A nanobody against a YolD-like protein

The surface this nanobody covers on its target, a YolD-like family protein from the Bacillus cereus group, joins a helix bearing both charged and nonpolar side chains to a neighboring patch of strands, loops and a short helical turn. Every structure and binding effect described here is a prediction model's presumably reasonable guess, and none has been measured.

Target sequence: MRTLRLCFGSEEKERIENILLCSLLSEEEILITYYEDGYLLSGYMTVVDIDPLNSAVICTDAFYNTMPLQFINIVNVK

Starting nanobody: QVQLVETGGGLVQPGGSLRLSCTASGFTFSSYLMNWVRQAPGKGLEWLSSISASGSTTAYADSVKGRFTISRDNAKNTLYLQMNSLQPDDTAVYFCARLELYGRPGEGDYWGQGTQVTVSS

In silico complex, binder last:
């Protein structure tokens, strides 16, 4: 199985996309839960850019470190 | 079958404006985030703008912020790009795209055939 965590329906995908885009537009910090190297991690981050051609969002954490996150690895946003 | 058809390209002088349209069919347009992407001669693809399924949230690349406005009319299955203050560097083929964000890059993407925009004196 290429990804076991891809269980989102269209409504959940739309919710996650809206929250990510709203963070980008408003500079609002959000809680992102994501899968990385076999671990489920969470962090408060601000979306600073999106890269739809590479299926990624660009985020900064509270320490202003910039990291790309693949959409497929995002489990939840709040 | 998913189809995206762009129209509205053409030749325009620097400082001019164009409005691009993209008519969608073969899928529930109102359920998908949509994108505009361009490709200048001899260059790679450049993402320009995205709009949420409902149209309530938009995003823009820095190169077009303040000059381009993305919008959609879900009742007409149509995506729009209003382009103002066009410059020669905006010369490109402009594509409407439904990009699959939850797969490998390039998988599940649907593109129109593109419309040429040429900005020249």

Residues are numbered sequentially along each chain, without an antibody numbering scheme. The binder's CDR1 and CDR2 loops meet the target helix between Glu14 and Cys22, while CDR3 reaches from that helix to the target's Phe8, Pro52 and Phe71. The binder's framework residues Val37, Trp47 and Trp111 gather around the target's Leu53. Each design below makes one change to the working design, meaning the best so far, and is judged against it.

1. Q: Ala59, in the binder's CDR2, only grazes the target's Leu21, Leu24 and Ile50. What does Ala59Tyr do? A: Predicted affinity falls, and alanine stays. The model cannot place this variant with confidence, so it is only an inference that the ring is too bulky for the space.

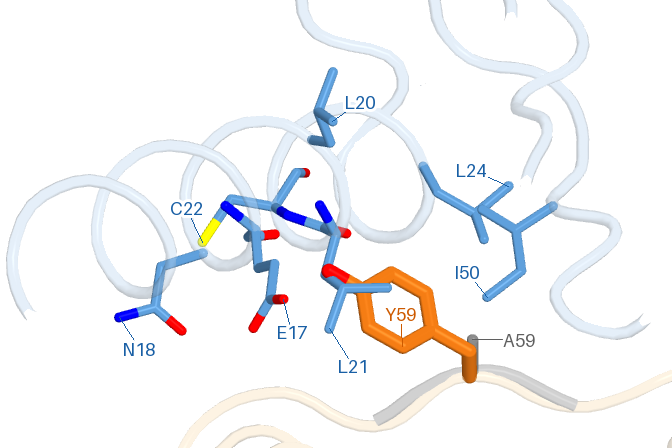
Ala59Tyr is laid onto the earlier pose, with the old side chain gray, the new one orange, and target residues including Leu21, Leu24 and Ile50 blue. Throughout, dashed lines are the polar contacts of just the one model drawn; a bond that most other predictions lack is treated as absent in the text.

2. Q: Leu101 in CDR3 rests against the target's Glu17, Pro52 and Phe71. How does its isomer fare in Leu101Ile? A: It underperforms in silico and is dropped. No reliable pose emerges. Isoleucine is just as large but branches closer to the backbone, which suggests that shape matters here.

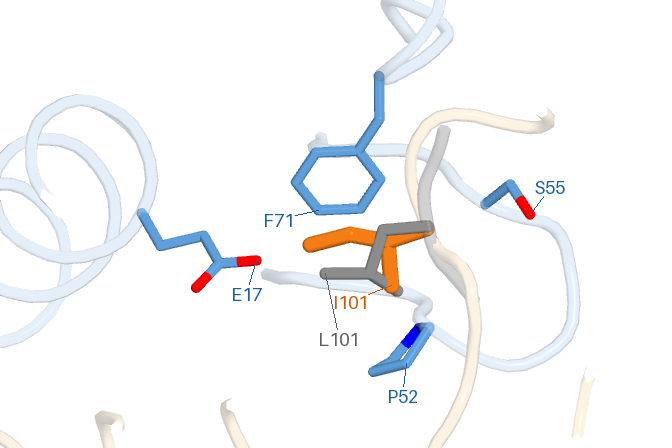
Leu101Ile is shown with the target's Glu17, Pro52, Ser55 and Phe71.

3. Q: Arg104 in CDR3 has no lasting contact with the target. What follows from Arg104Pro? A: The change is a predicted gain and enters the working design. Proline makes no steady contact either, but the binder's Tyr102 now lies against the target's Glu17 and hydrogen-bonds to it. Proline restricts the backbone and may hold the loop in a useful shape.

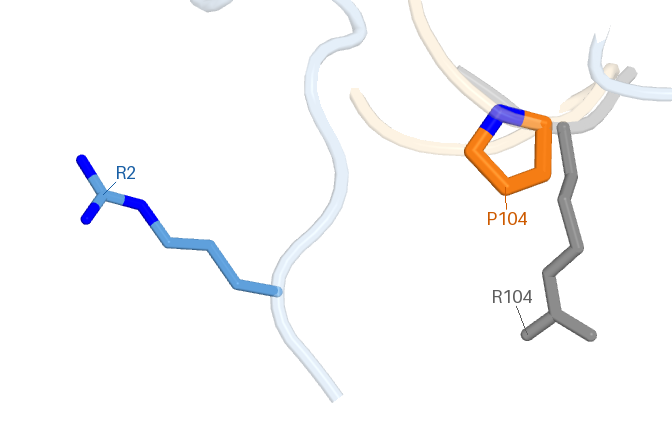
Arg104Pro is shown with the target's Arg2.

4. Q: The binder's Leu101 now touches the target's Pro52 and Phe71. What happens with Leu101Tyr? A: The predicted loss is large, so leucine remains. The model finds no convincing arrangement for the complex; a long, rigid ring with a polar tip probably fits poorly where leucine sits.

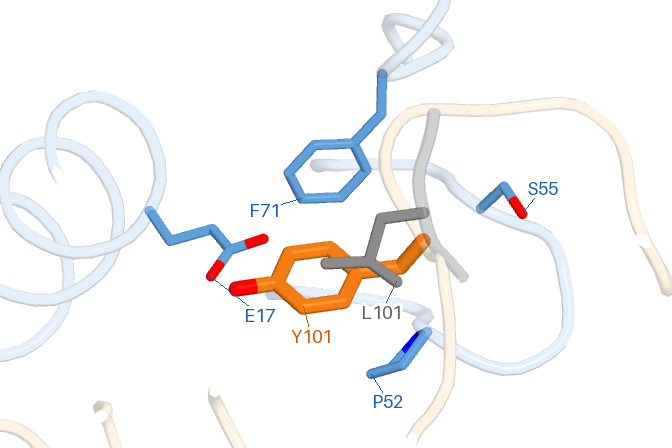
Leu101Tyr is laid onto the earlier pose beside the target's Glu17, Pro52, Ser55 and Phe71.

5. Q: Tyr102 in CDR3 contacts the target's Phe8, Lys13, Glu17 and Phe71, with hydrogen bonds to Glu17 and the Lys13 backbone. What comes of removing its hydroxyl with Tyr102Phe? A: Predicted affinity rises, and the change is kept. The ring gives up those hydrogen bonds but retains its neighbors and adds the target's Ile16, while the binder's Gly103 gains a backbone hydrogen bond to the target's Ser55. This largely nonpolar site may not repay the cost of taking a hydroxyl out of water.

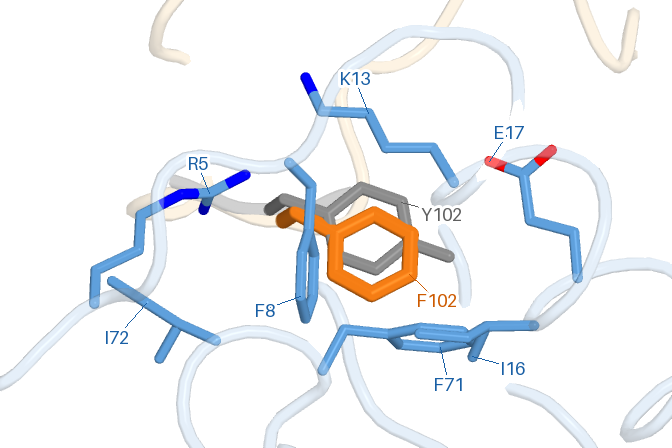
Tyr102Phe appears among target residues including Phe8, Lys13, Ile16, Glu17 and Phe71.

6. Q: Glu100 in CDR3 forms a salt bridge with the target's Lys13. How does Glu100Ser compare? A: By the model, it is far less likely to bind, and glutamate stays. The pose is uncertain, but a short, neutral serine cannot supply the charge pairing, which is the likely cost.

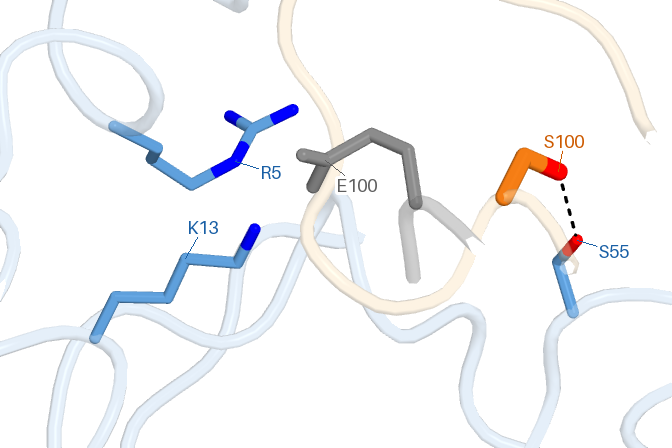
Glu100Ser is shown with the target's Arg5, Lys13 and Ser55.

7. Q: With Phe102 beside it, the binder's Leu101 meets the target's Glu17, Pro52 and Phe71. How does Leu101Tyr do in this setting? A: It again underperforms badly in silico and is set aside. There is still no trustworthy pose, so the neighboring change apparently makes no room for tyrosine.

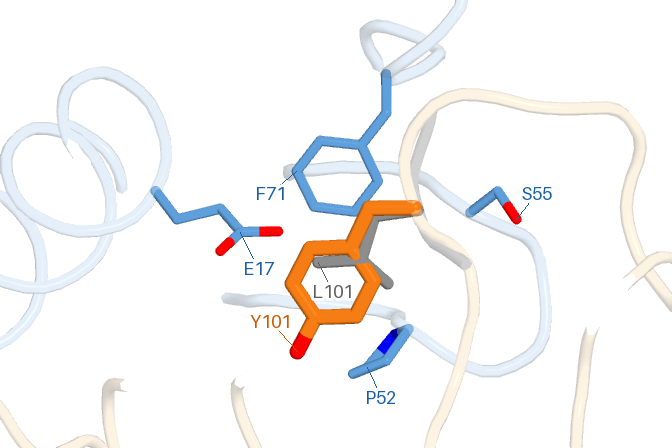
Leu101Tyr is shown with the target's Glu17, Pro52, Ser55 and Phe71.

8. Q: Leu101Phe puts a ring without a hydroxyl where leucine meets the target's Glu17, Pro52 and Phe71. What is the result? A: It is predicted to destabilize the complex greatly, and leucine is retained. This variant cannot be placed reliably either. Since both aromatics fare poorly, the ring itself is a likelier problem than tyrosine's hydroxyl.

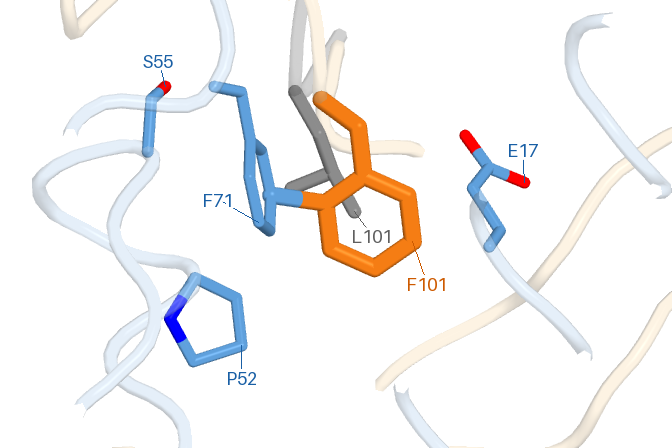
Leu101Phe appears beside the target's Glu17, Pro52, Ser55 and Phe71.

9. Q: Thr57 in CDR2 sits against Leu21 and Cys22 on the target helix. What does Thr57Leu bring? A: It brings a large predicted gain and joins the working design. Leucine touches the target's Asn18, Leu21 and Leu25, and the binder's Ala59 settles against the target's Ile50. A longer nonpolar side chain probably covers these successive turns of the helix better than a small, polar threonine.

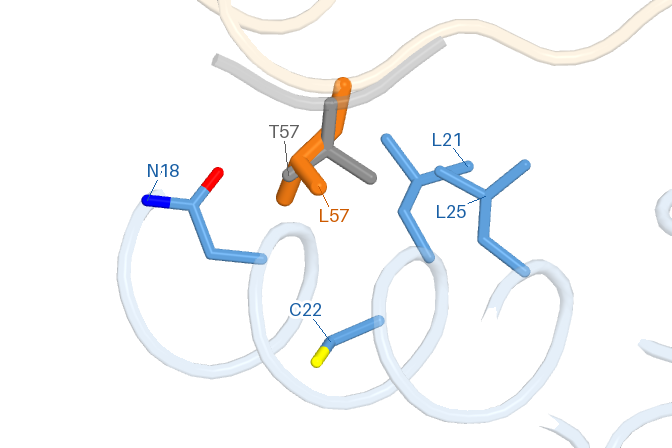
Thr57Leu is shown with the target's Asn18, Leu21, Cys22 and Leu25.

10. Q: The binder's Phe102 lies among the target's Phe8, Lys13, Ile16, Glu17 and Phe71. How does Phe102Arg fare? A: Predicted affinity falls sharply, so phenylalanine stays. Arginine touches the target's Phe8, Phe71 and Ile72 and hydrogen-bonds to the backbone of Phe71 and Ile74, but leaves Lys13, Ile16 and Glu17. The new bonds presumably cannot offset the lost packing and a charge in nonpolar surroundings.

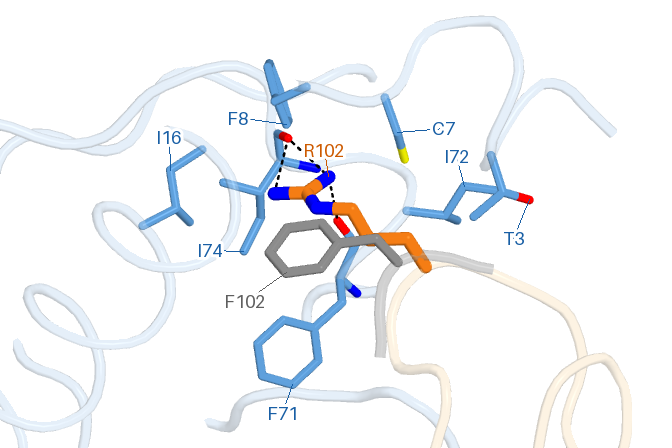
Phe102Arg appears with target residues including Phe8, Ile16, Phe71, Ile72 and Ile74.

11. Q: Leu33 in CDR1 leans on the target's Glu17. What happens when Leu33His offers that glutamate a polar partner? A: The design is much less likely to bind, by the model, and is dropped. Histidine still touches the target's Glu17 and hydrogen-bonds to it and to Asn18. However, the binder's Ala53, Ala59 and Gly103 lose their respective contacts with the target's Glu14, Ile50 and Ser55, suggesting that the binder shifts to accommodate it.

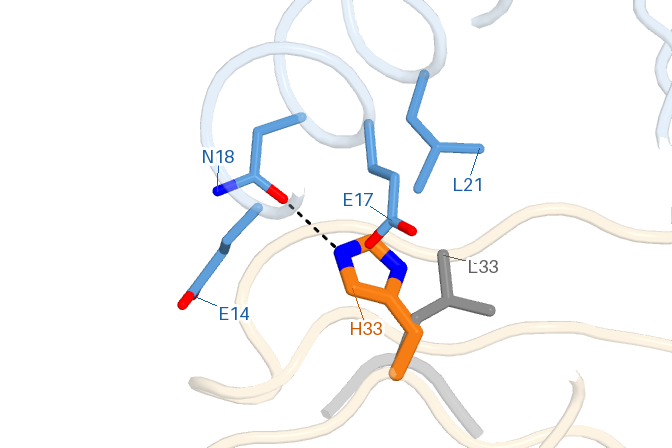
Leu33His is shown with the target's Glu14, Glu17, Asn18 and Leu21.

12. Q: Leu33Asn replaces the same leucine, against the target's Glu17, with a polar group smaller than histidine. How does it do? A: The result is a large predicted loss, and Leu33 remains. Asparagine hydrogen-bonds to Glu17, yet the same contacts disappear elsewhere. Leucine's nonpolar bulk may seat the binder in a way that neither polar residue reproduces.

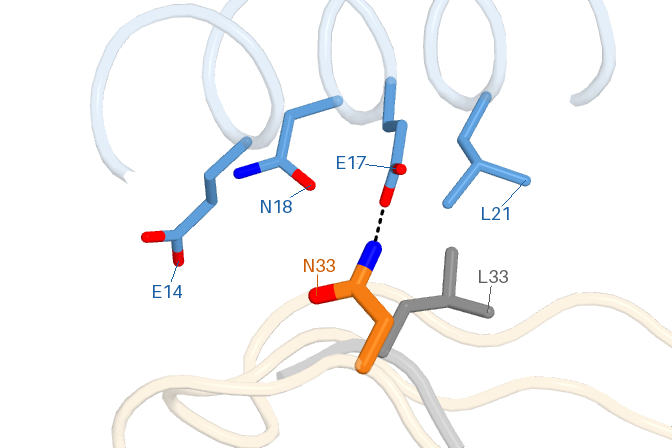
Leu33Asn appears beside the target's Glu14, Glu17, Asn18 and Leu21.

13. Q: The binder's Glu100 still pairs with the target's Lys13. What is the effect of Glu100His? A: Predicted affinity falls steeply, and the change is not kept. Histidine merely brushes the target's Ser55, while the binder's Gly103 and Pro105 lose hold of the target's Ser55 and Asn54, respectively. Together with the serine result, this suggests that the negative charge helps anchor CDR3.

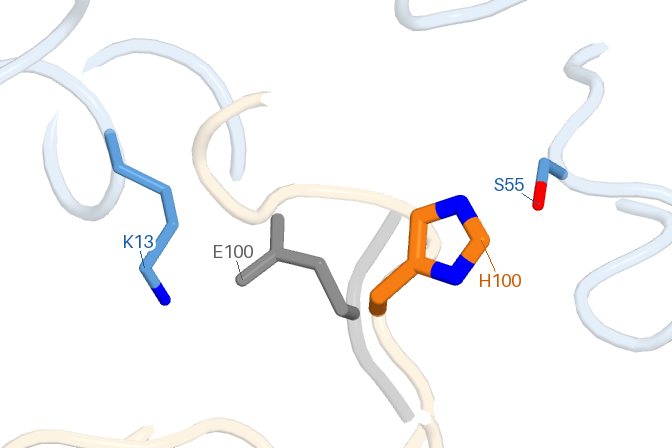
Glu100His is shown with the target's Lys13 and Ser55.

14. Q: The binder's Leu57 spans the target's Asn18, Leu21 and Leu25. Where does Leu57Pro lead? A: It underperforms in silico, leaving leucine in place. Proline touches the target's Asn18, Leu21 and Cys22. Like threonine, it misses Leu25, so reach along the helix is a plausible reason for leucine's advantage.

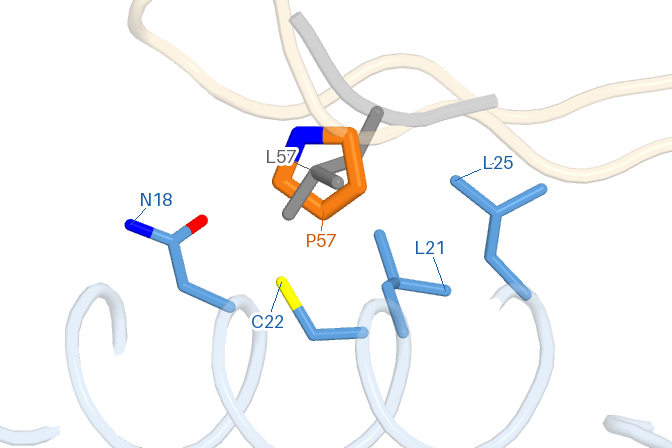
Leu57Pro appears with the target's Asn18, Leu21, Cys22 and Leu25.

15. Q: Ser31 in CDR1 makes only glancing contact with the target's Glu14. What does a positive charge do in Ser31Arg? A: Predicted affinity is essentially unchanged, and the working design keeps serine. Arginine also just skims Glu14, with no salt bridge, probably because this position lies at the rim and mostly faces water.

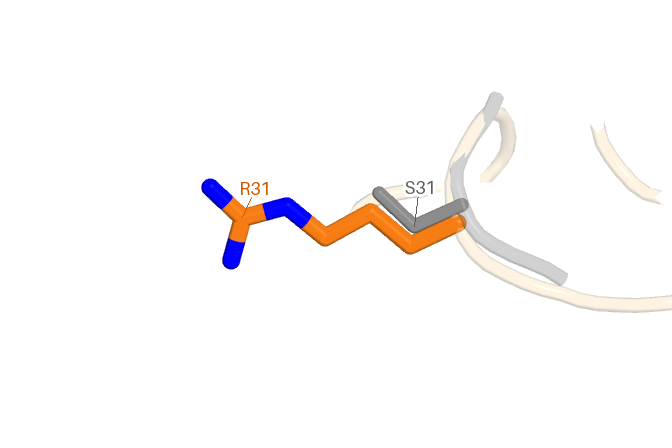
Ser31Arg is shown with no target residue close enough to be drawn.

16. Q: The binder's Leu101 currently rests on the target's Pro52 and Phe71. How does a small polar residue fare in Leu101Ser? A: It is predicted to destabilize the complex strongly and is discarded. Serine touches the target's Phe71 and hydrogen-bonds to Glu17, but no longer meets Pro52. The binder's Leu99 and Glu100 gain contacts with the target's Leu53 and Ser55, while Ala59 and Gly103 lose theirs. This rearrangement seems unable to replace leucine's nonpolar packing.

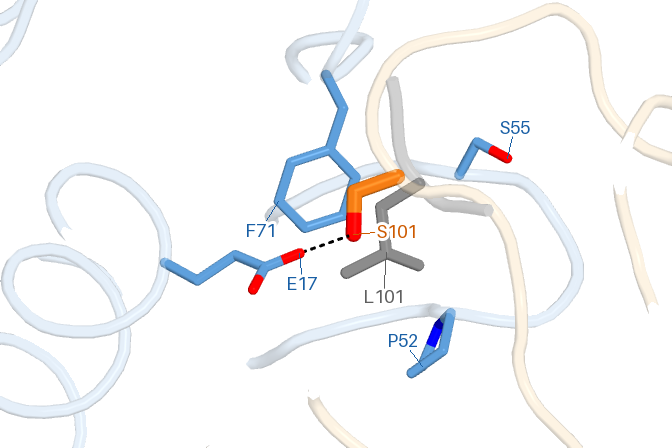
Leu101Ser is shown with the target's Glu17, Pro52, Ser55 and Phe71.

17. Q: Leu101Asp puts a negative charge where leucine touches the target's Pro52 and Phe71. What follows? A: The predicted loss is large, and leucine stays. Aspartate forms a salt bridge with the target's Arg5, but the binder's Phe102 loses the target's Phe8 and Lys13, and the binder's Pro105 parts from the target's Asn54. The charge may draw CDR3 out of position.

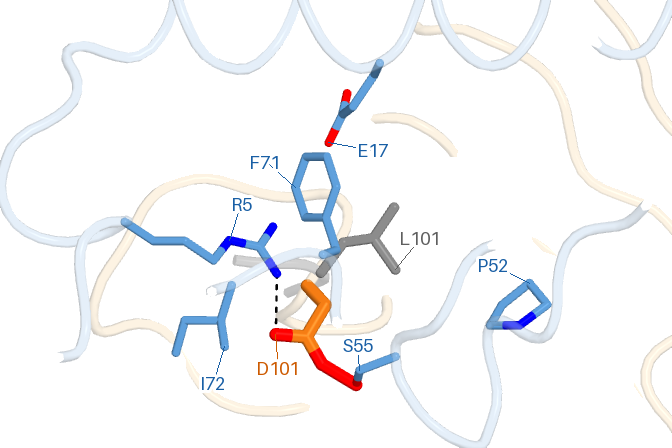
Leu101Asp appears with target residues including Arg5, Glu17, Pro52 and Phe71.

The best design of the series carries Thr57Leu/Tyr102Phe/Arg104Pro. It far outperforms the starting nanobody in silico, and its interface is predicted with confidence.

Final nanobody: QVQLVETGGGLVQPGGSLRLSCTASGFTFSSYLMNWVRQAPGKGLEWLSSISASGSLTAYADSVKGRFTISRDNAKNTLYLQMNSLQPDDTAVYFCARLELFGPPGEGDYWGQGTQVTVSS

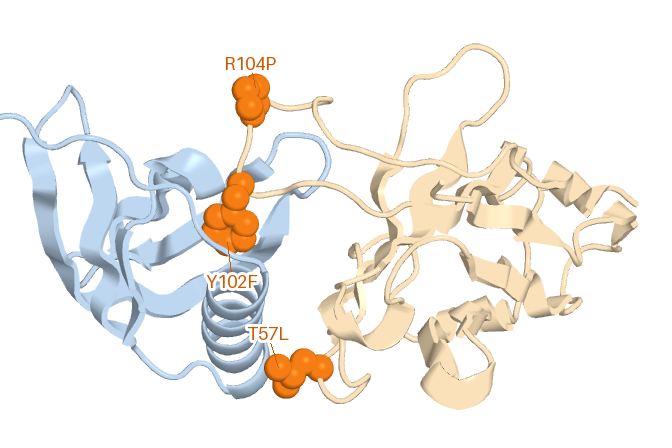
The whole final complex shows the target in pale blue and the binder in pale orange, with the side chains of Thr57Leu/Tyr102Phe/Arg104Pro as orange spheres.

Against this target, the predictions favor well-fitted nonpolar side chains supported by a charge pair. In the binder's CDR3, that means glutamate at 100 for the target's Lys13, leucine at 101 for its Pro52 and Phe71, and phenylalanine at 102 for the site around its Phe8, Ile16 and Phe71. Proline is preferred to arginine at 104, perhaps for loop shape. Along the target helix, the model favors leucines at binder positions 33 and 57, the latter reaching the target's Leu25, with a small alanine at binder position 59. The framework contacts around the target's Leu53 persist, though no change tests them.

The predictions argue against tyrosine at 59, against rings, altered branching or polar groups at 101, and against removing the charge at 100. They also disfavor trading packing for hydrogen bonds or salt bridges at 33, 101 and 102, where new polar contacts come with the loss of others across the interface.